# Recognition of a DUF2690 protein by a minibinder

The surface covered by this binder was largely helical, with exposed tyrosines set among charged and polar side chains. It belonged to a DUF2690 domain-containing protein from Rhizobiaceae. All structures and outcomes described here were computed, and none was tested by experiment.

Target sequence: MAFASWCVAANAADFPPATDYLNSGLDCASERNVGSCKYSKEAWPNDYNAAIKGDYQGQRNVSYCLSTGCNGAIRENKILGCAWRFVIVESGHLSADSSDTTNLKYYCGPEHIDKAGLATAEAQARRLLKMIEH

Starting minibinder, 87 residues: MREVAKEFLEALKELLKKGGKRGFGEWEPELAELQRRIYNARHPNRPVKEAYYVSPNAFMGIDEKGRRFFLEIPELVMIAEELLKEE

Structure prediction before any mutation:
């Protein structure tokens, strides 16, 4: 009904707009590293838009910011951050190497998400990979 | 590169030992330079030109095309440890 027609009209790739992820109600001045927070808010749209198009560097930046909150710039989502690590490792990037498997093991590990979260992240990664390929 | 890797791991240990005040100084230039050299030893095809300490979890690197990316502590530790094992 309204879902399909609205989503298609507003986002041809079915990805939310980059601004949906920003901590827009929070002031970077209260963060420990104000400069990094401000820079991350400014850089996020380019990183996100690159990531959803399959760009390796963009995907690295997106996964990091989701897992950590990027010094307060991005609303933290550790499960989705982990999902993007699976996307990186499974996308066949020429630039991907043992750094990416190490980071996946770390951010998808039990110190960051539980077993249910890991299963959710793996499912999200499969969906993300289908969306990026198109 | 073994000496650079050792220096990096020691400097990182000292930074983390200073406690729960994350983001001590926006600029830790000596530590940022050490991690840049370590990263580049394993990634000669996409070298980092500049790096900045931004949190205990990562440095922010700038590549030759001016693009940012995060150099994450888990991967840097793995690389440094591999470099220490090399003959």
């Amino acid at each position: 009904m309204a879902f399909a027609s609205w989503c298609v009209a507003a986002n041809a790739a079915d990805f939310p707009p980059a601004t949906d992820y920003l901590n827009s109600g929070l002031d970077c001045a209260s963060e420990r590293n104000v400069g990094s927070c401000k820079y991350s808010k400014e850089a996020w749209p380019n990183d996100y838009n690159a990531a959803i198009k399959g760009d390796y560097q963009g995907q690295r930046n997106v996964s990091y910011c989701l897992s950590t909150g990027c010094n307060g710039a991005i609303r933290e989502n550790k499960i989705l951050g982990c999902a993007w690590r699976f996307v990186i490792v499974e996308s066949g990037h020429l630039s991907a190497d043992s750094s990416d498997t190490t980071n996946l093991k770390y951010y998808c590990g039990p110190e960051h998400i539980d077993k249910a979260g890991l299963a959710t992240a793996e499912a999200q990664a499969r969906r993300l990979l289908k969306m990026i390929e198109h | 590169m073994r000496e650079v890797a050792k220096e990096f791991l020691e400097a990182l240990k000292e930074l983390l030992k200073k406690g729960g005040k994350r983001g001590f100084g926006e600029w830790e230039p000596e530590l940022a330079e050490l991690q840049r050299r370590i990263y580049n030893a394993r990634h000669p095809n996409r070298p980092v030109k500049e790096a900045y300490y931004v949190s205990p979890n990562a440095f922010m690197g700038i590549d030759e095309k001016g693009r940012r990316f995060f150099l994450e502590i888990p991967e840097l530790v793995m690389i440094a440890e591999e470099l220490l094992k090399e003959e």

The binder's third strand lay across this surface. Its Arg67 and Arg68 formed salt bridges with target Asp55 and Asp47, respectively, its Phe70 rested against target Tyr64, and its Glu72 paired with target Arg60 and Arg85. The binder's third helix covered the target from Ser98 to Tyr106. In each round, a script mutated the parent sequence, meaning the best design up to that point.

## Around the target's tyrosines

Round 1 combined p.Tyr39Leu, p.Asn57Met, p.Leu71Tyr and p.Pro74Phe, which together were predicted to impair binding severely. In the parent, Pro74 of the third helix had rested on target Tyr106, while binder Tyr39 (second helix), Asn57 (a loop) and Leu71 (third strand) only grazed the target. The mutant could not be placed reliably, leaving no new contacts to inspect and no way to blame a single mutation.

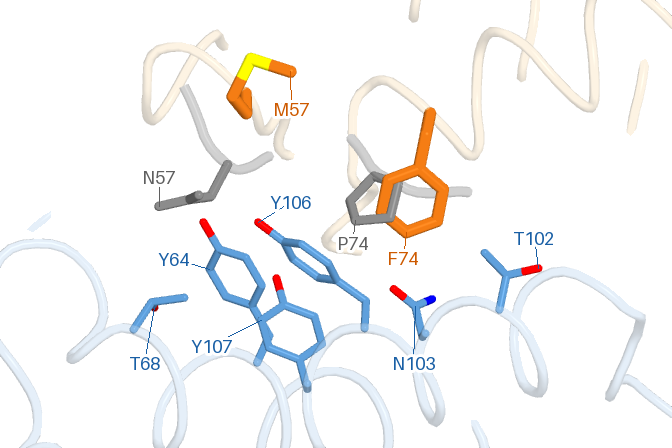
Binder p.Pro74Phe and p.Asn57Met near target Tyr64, Tyr106 and Tyr107, with old side chains gray, new ones orange and target residues blue. Only one of the repeated predictions is pictured each time, with dashes for its possible hydrogen bonds; the description keeps to bonds found in a majority of the models.

The round 2 mutant, p.Gly20Lys with p.Lys21Arg, was expected to bind much as the parent sequence did. Both positions lay in a loop. Lys20 merely brushed target Arg32, as the glycine had, and position 21 made no lasting contact with either side chain. The added charge apparently sat too far out to matter, and the parent was retained.

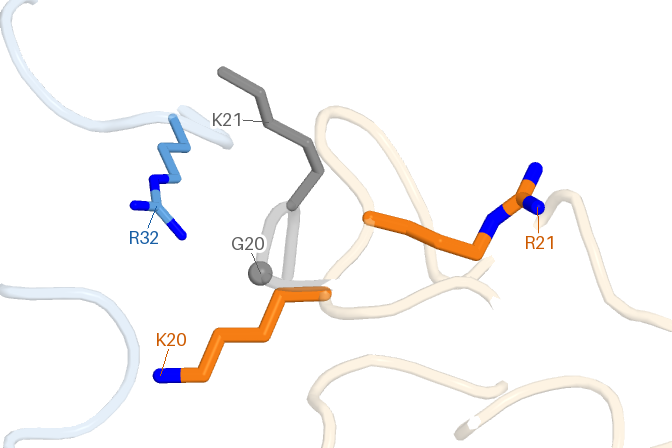
Binder p.Gly20Lys and p.Lys21Arg with target Arg32.

In round 3, the variant carrying p.Met60Leu and p.Val77Ile was predicted to bind more tightly than the parent sequence. On the second strand, Leu60 lay against target Tyr39 just as methionine had, while position 77 in the third helix stayed off the target. Binder Arg42 gained a hydrogen bond to target Ser98, and binder Arg22 no longer crowded the like-charged target Arg32. The less flexible leucine may have suited the aromatic ring, although its effect was not isolated. Both mutations were carried forward.

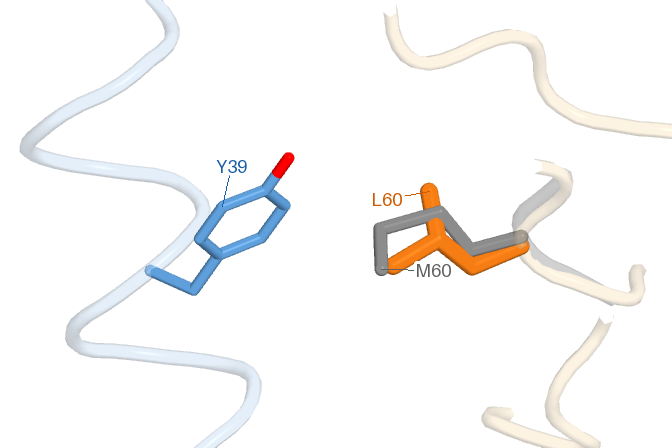
Binder p.Met60Leu beside target Tyr39.

## The third strand and its neighbors

For round 4, comprising p.Leu60Val, p.Arg68Tyr, p.Phe69Thr and p.Met78Gln, the model expected binding to fall sharply. Binder Leu60 and Arg68 had both leaned on target Tyr39, with the arginine also pairing with target Asp47. Binder Phe69 had covered target Tyr56, Gln57 and Arg60, and Met78 of the third helix had met target Ser98, Ser99 and Thr102. No dependable complex emerged, perhaps because a charge pair and much nonpolar surface were removed together.

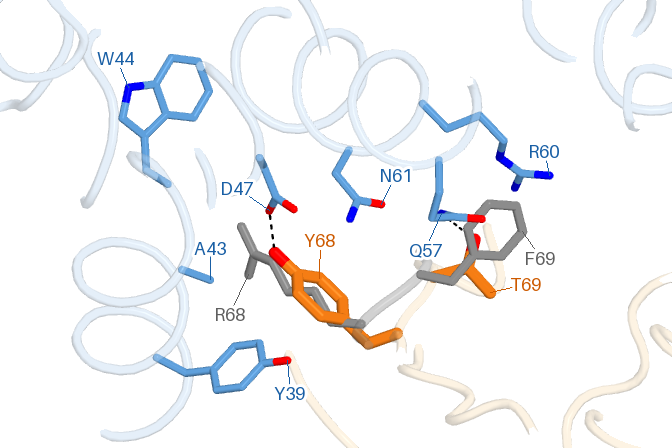
Binder p.Arg68Tyr and p.Phe69Thr near target Tyr39, Asp47, Gln57 and Arg60.

Round 5 introduced p.Lys21Arg, p.Val48Ile, p.Leu71Ile and p.Glu81Lys, and the predicted effect on affinity was beneficial. The contacts did not explain it. Binder Ile71 skimmed target Arg60 as leucine had, and loop positions 21 and 48 and helical position 81 made no persistent contact before or after. Isoleucine branches at its β-carbon and favors strands, so it may have steadied the third strand. All four mutations entered the parent sequence.

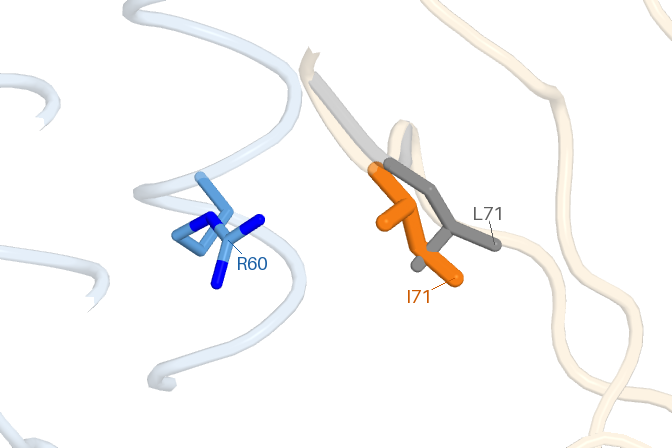
Binder p.Leu71Ile beside target Arg60.

In round 6, p.Arg68Glu was predicted to weaken binding greatly. The arginine had lain against target Tyr39 and Ala43 and formed a salt bridge with target Asp47. Glutamate still packed against the tyrosine, now hydrogen-bonding to it, and kept the backbone bond to target Asn61, but the salt bridge vanished. Binder Arg42, Asn57 and Phe69 also lost contacts. Placing a negative charge near the aspartate plausibly turned attraction into repulsion.

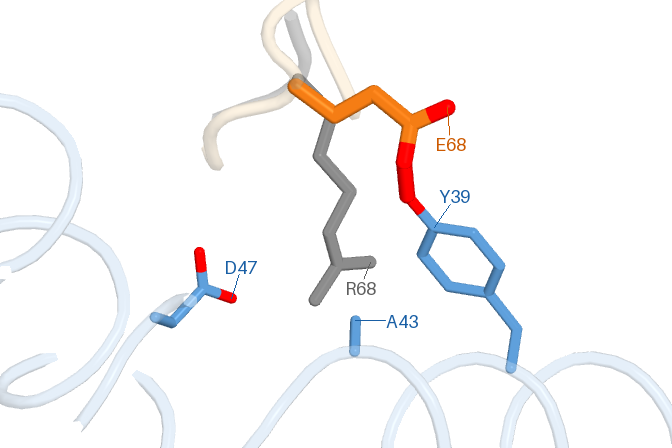
Binder p.Arg68Glu with target Tyr39, Ala43 and Asp47.

The round 7 mutant, p.Arg67Lys with p.Ile71Glu, was expected to bind far less avidly than the parent sequence. Binder Arg67 had paired with target Asp55 and rested on target Gln57, whereas binder Ile71 scarcely reached the target. The model found no convincing arrangement for the mutant. Lysine kept the charge but lacked arginine's flat guanidinium group, and glutamate may have unsettled the strand, so either could have been responsible.

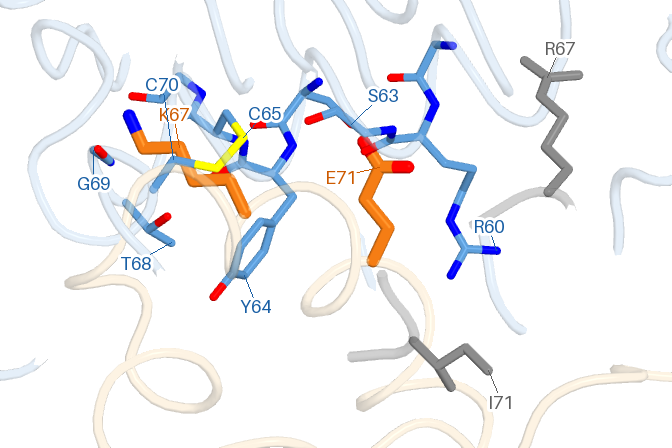
The binder variant with p.Arg67Lys and p.Ile71Glu, laid onto the earlier design's pose, near target Arg60, Asn61 and Tyr64.

In round 8, the p.Asp63His variant was predicted to bind less tightly than the parent sequence. Both side chains at this second-strand position only grazed target Gln57. Elsewhere, binder Val54 gained a backbone hydrogen bond to target Asn33, while binder Phe69 lost its packing against target Arg60. The local contact offered no explanation, although these other changes suggested a shift in how the binder sat.

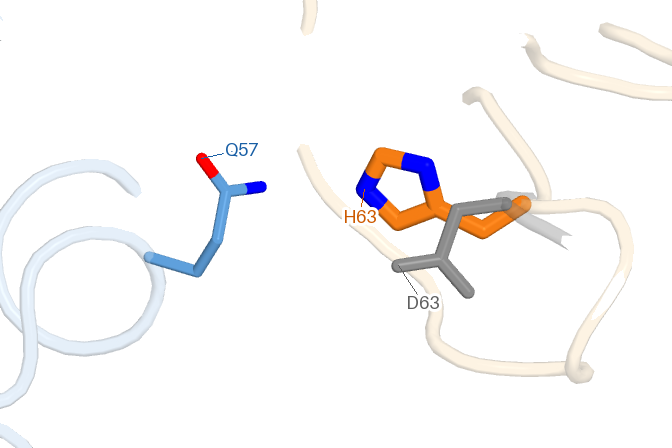
Binder p.Asp63His beside target Gln57.

## The third helix and the target's charged groups

For round 9, which joined p.Arg22Lys, p.Arg46Gln, p.Ala58Leu and p.Pro74Ala, the model expected binding to drop steeply. Binder Arg22 had been peripheral, but another loop residue, Arg46, had bonded to the backbone of target Ser95 and paired with target Asp97. Binder Ala58, on the second strand, and Pro74 had rested on target Tyr64 and Tyr106, respectively. Without a trustworthy complex, lost charge, crowding by leucine and removal of the proline all remained possible causes.

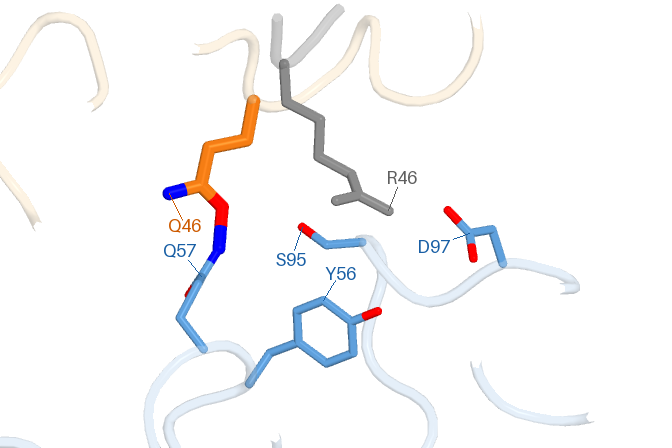
Binder p.Arg46Gln near target Tyr56, Ser95 and Asp97.

Round 10 brought p.Arg67Tyr and p.Ile79Thr, with a strongly detrimental predicted effect on affinity. Binder Tyr67 preserved the packing against target Gln57 but could not form the salt bridge with target Asp55. In the third helix, Thr79 gave up a glancing contact with target Ser99. The salt bridges of binder Arg46 and Arg68 disappeared too, suggesting that the pair of mutations disturbed charge pairing more widely.

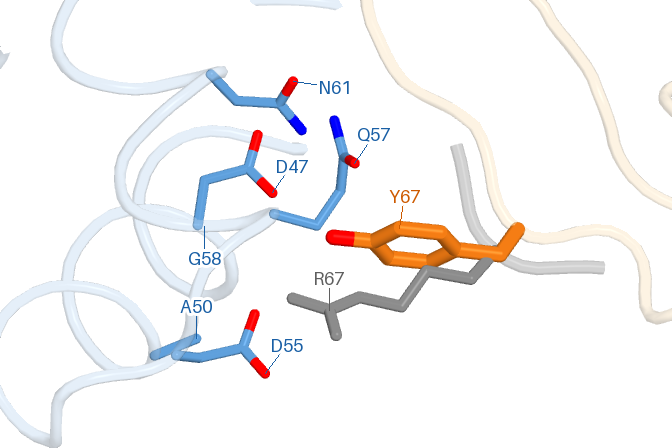
Binder p.Arg67Tyr near target Asp47, Asp55 and Gln57.

In round 11, p.Pro74Gly was predicted to impair binding badly. The proline ring had lain against target Tyr106, and the glycine mutant could not be positioned with confidence. Glycine offered no side chain for packing and allowed far more backbone freedom, either of which could have mattered. The result was consistent with the earlier phenylalanine and alanine variants, though those had carried other mutations.

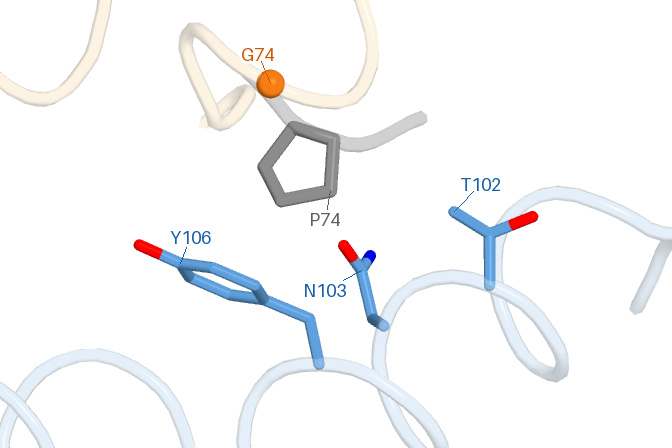
Binder p.Pro74Gly with target Thr102, Asn103 and Tyr106.

The p.Glu75Gln mutant of round 12 was expected to bind much less avidly than the parent sequence. From the third helix, Glu75 had formed a salt bridge with target Arg60 and hydrogen bonds with target Ser99 and Asn103. Glutamine managed only a hydrogen bond to that arginine and packing against the serine, while binder Arg42 and Arg46 lost polar contacts. Since the two side chains were almost the same size, the negative charge appeared to be what counted.

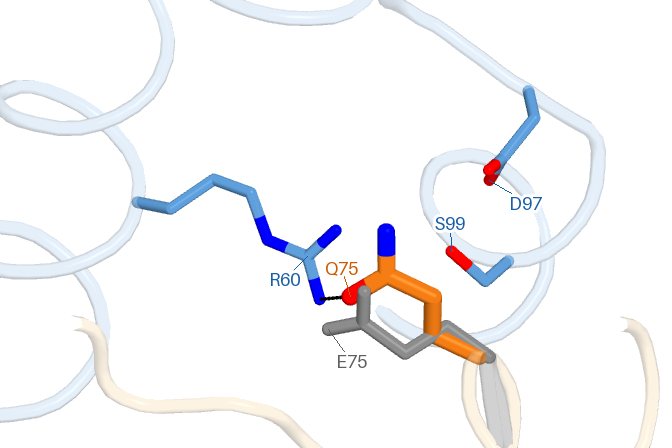
Binder p.Glu75Gln, with the old binder laid onto the new pose, near target Arg60, Asp97 and Ser99.

## The rim and the central strand

In round 13, the variant with p.Ser55Phe and p.Asn57Tyr was predicted to bind less tightly than the parent sequence. On the first strand, Ser55 had hydrogen-bonded to target Tyr64. Phenylalanine instead leaned on target Arg32 and made a backbone bond to target Asn71. In the adjoining loop, Tyr57 met target Tyr64 and Thr68, as asparagine had. The added aromatic bulk may not have repaid the lost hydroxyl bond, but the mutations were not tested separately.

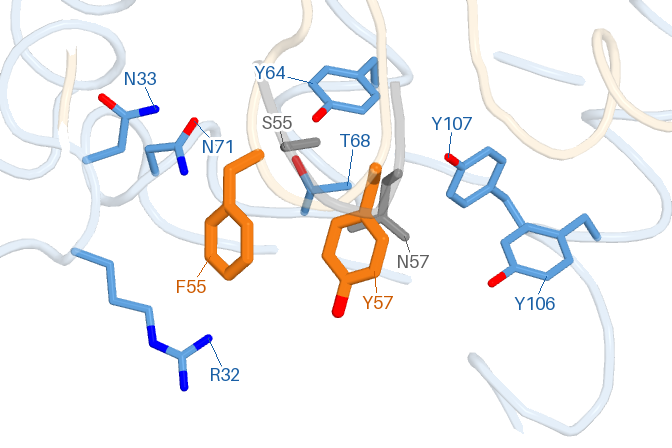
Binder p.Asn57Tyr and p.Ser55Phe near target Arg32, Tyr64, Thr68 and Asn71.

For p.Gln35Ala in round 14, the model expected binding to rise. Neither side chain at this second-helix position made lasting contact with the target, and binder Arg42, Glu75 and Met78 even shed some contact, so the interface did not account for the gain. Alanine's preference for helices may have stabilized the binder's own fold. The mutation joined the parent sequence.

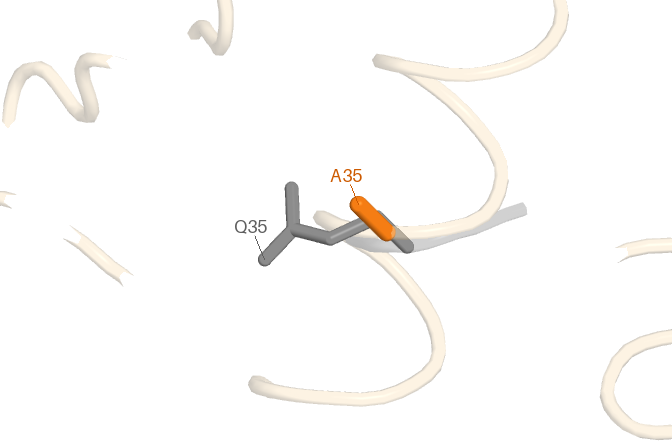
Binder p.Gln35Ala, with no target residue near enough to be drawn.

Round 15 paired p.Arg22Ala with p.Phe69Gln, and essentially no effect on affinity was expected. In its loop, Ala22 brushed target Arg32 and Asn33, where arginine had made no steady contact. Binder Gln69 traded aromatic packing against target Tyr56, Gln57 and Arg60 for a hydrogen bond to that same Gln57. Binder Val54, Arg67 and Glu72 gained contacts that may have helped balance the exchange. The parent was retained.

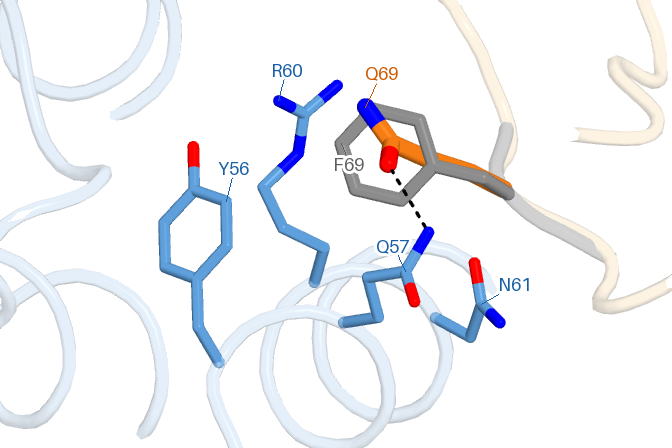
Binder p.Phe69Gln with target Tyr56, Gln57, Arg60 and Asn61.

In round 16, p.Arg21Leu, p.Arg46Gln, p.Glu72Met and p.Glu82Asp together were predicted to reduce binding greatly. Binder Met72 still packed against target Tyr64 and Asn103, but it forfeited the salt bridges to target Arg60 and Arg85 and the hydrogen bond to target Tyr107. Binder Gln46 bonded to target Ser95 but no longer paired with target Asp97. At the margins, binder Leu21 gained a backbone bond to target Arg32, and Asp82 in the third helix lost a faint contact with target Ser98. The missing charge pairs seemed the likeliest cause.

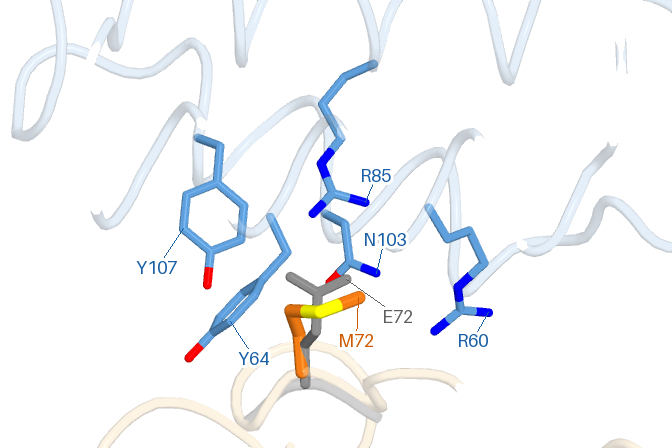
Binder p.Glu72Met near target Arg60, Tyr64, Arg85 and Tyr107.

## The interface as a whole

The best design was the round 14 sequence, which was predicted to bind far better than the start and gave a confidently modelled interface. It carried p.Lys21Arg, p.Gln35Ala, p.Val48Ile, p.Met60Leu, p.Leu71Ile, p.Val77Ile and p.Glu81Lys.

Final sequence: MREVAKEFLEALKELLKKGGRRGFGEWEPELAELARRIYNARHPNRPIKEAYYVSPNAFLGIDEKGRRFFIEIPELIMIAKELLKEE

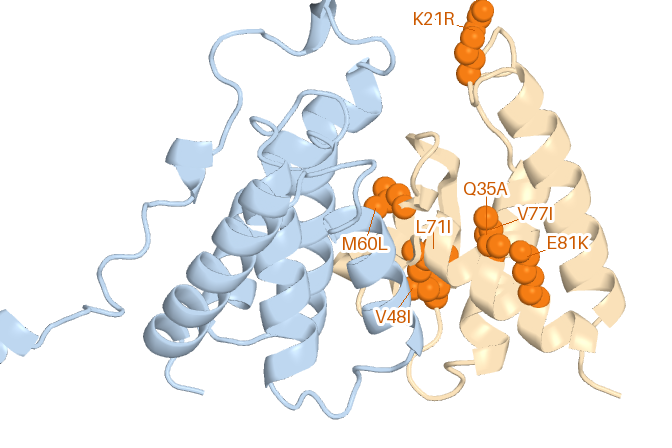
The whole final complex, with the target pale blue, the binder pale orange and side chains that differ from the start shown as orange spheres.

The predictions favored a binder that matched the target's charges. Arginines at binder positions 46, 67 and 68 faced target Asp97, Asp55 and Asp47, respectively, and glutamates at 72 and 75 faced target Arg60, with the former also reaching target Arg85. Single mutations supported this at 68 and 75, while the other cases rested on combined changes.

For packing, the favored binder kept proline at 74 against target Tyr106 and had leucine at 60 against target Tyr39. Around target Tyr64 it kept the compact Ser55, Asn57 and Ala58, along with Phe70, which was never varied and whose backbone bonded to target Arg60 and Asn61. Binder position 69 tolerated glutamine as well as phenylalanine, at least alongside p.Arg22Ala.

The predictions argued against neutralizing or reversing the paired charges, replacing the proline, or putting aromatic rings at both 55 and 57. They favored leaving the main contacts intact while making conservative nonpolar exchanges and changes away from the interface.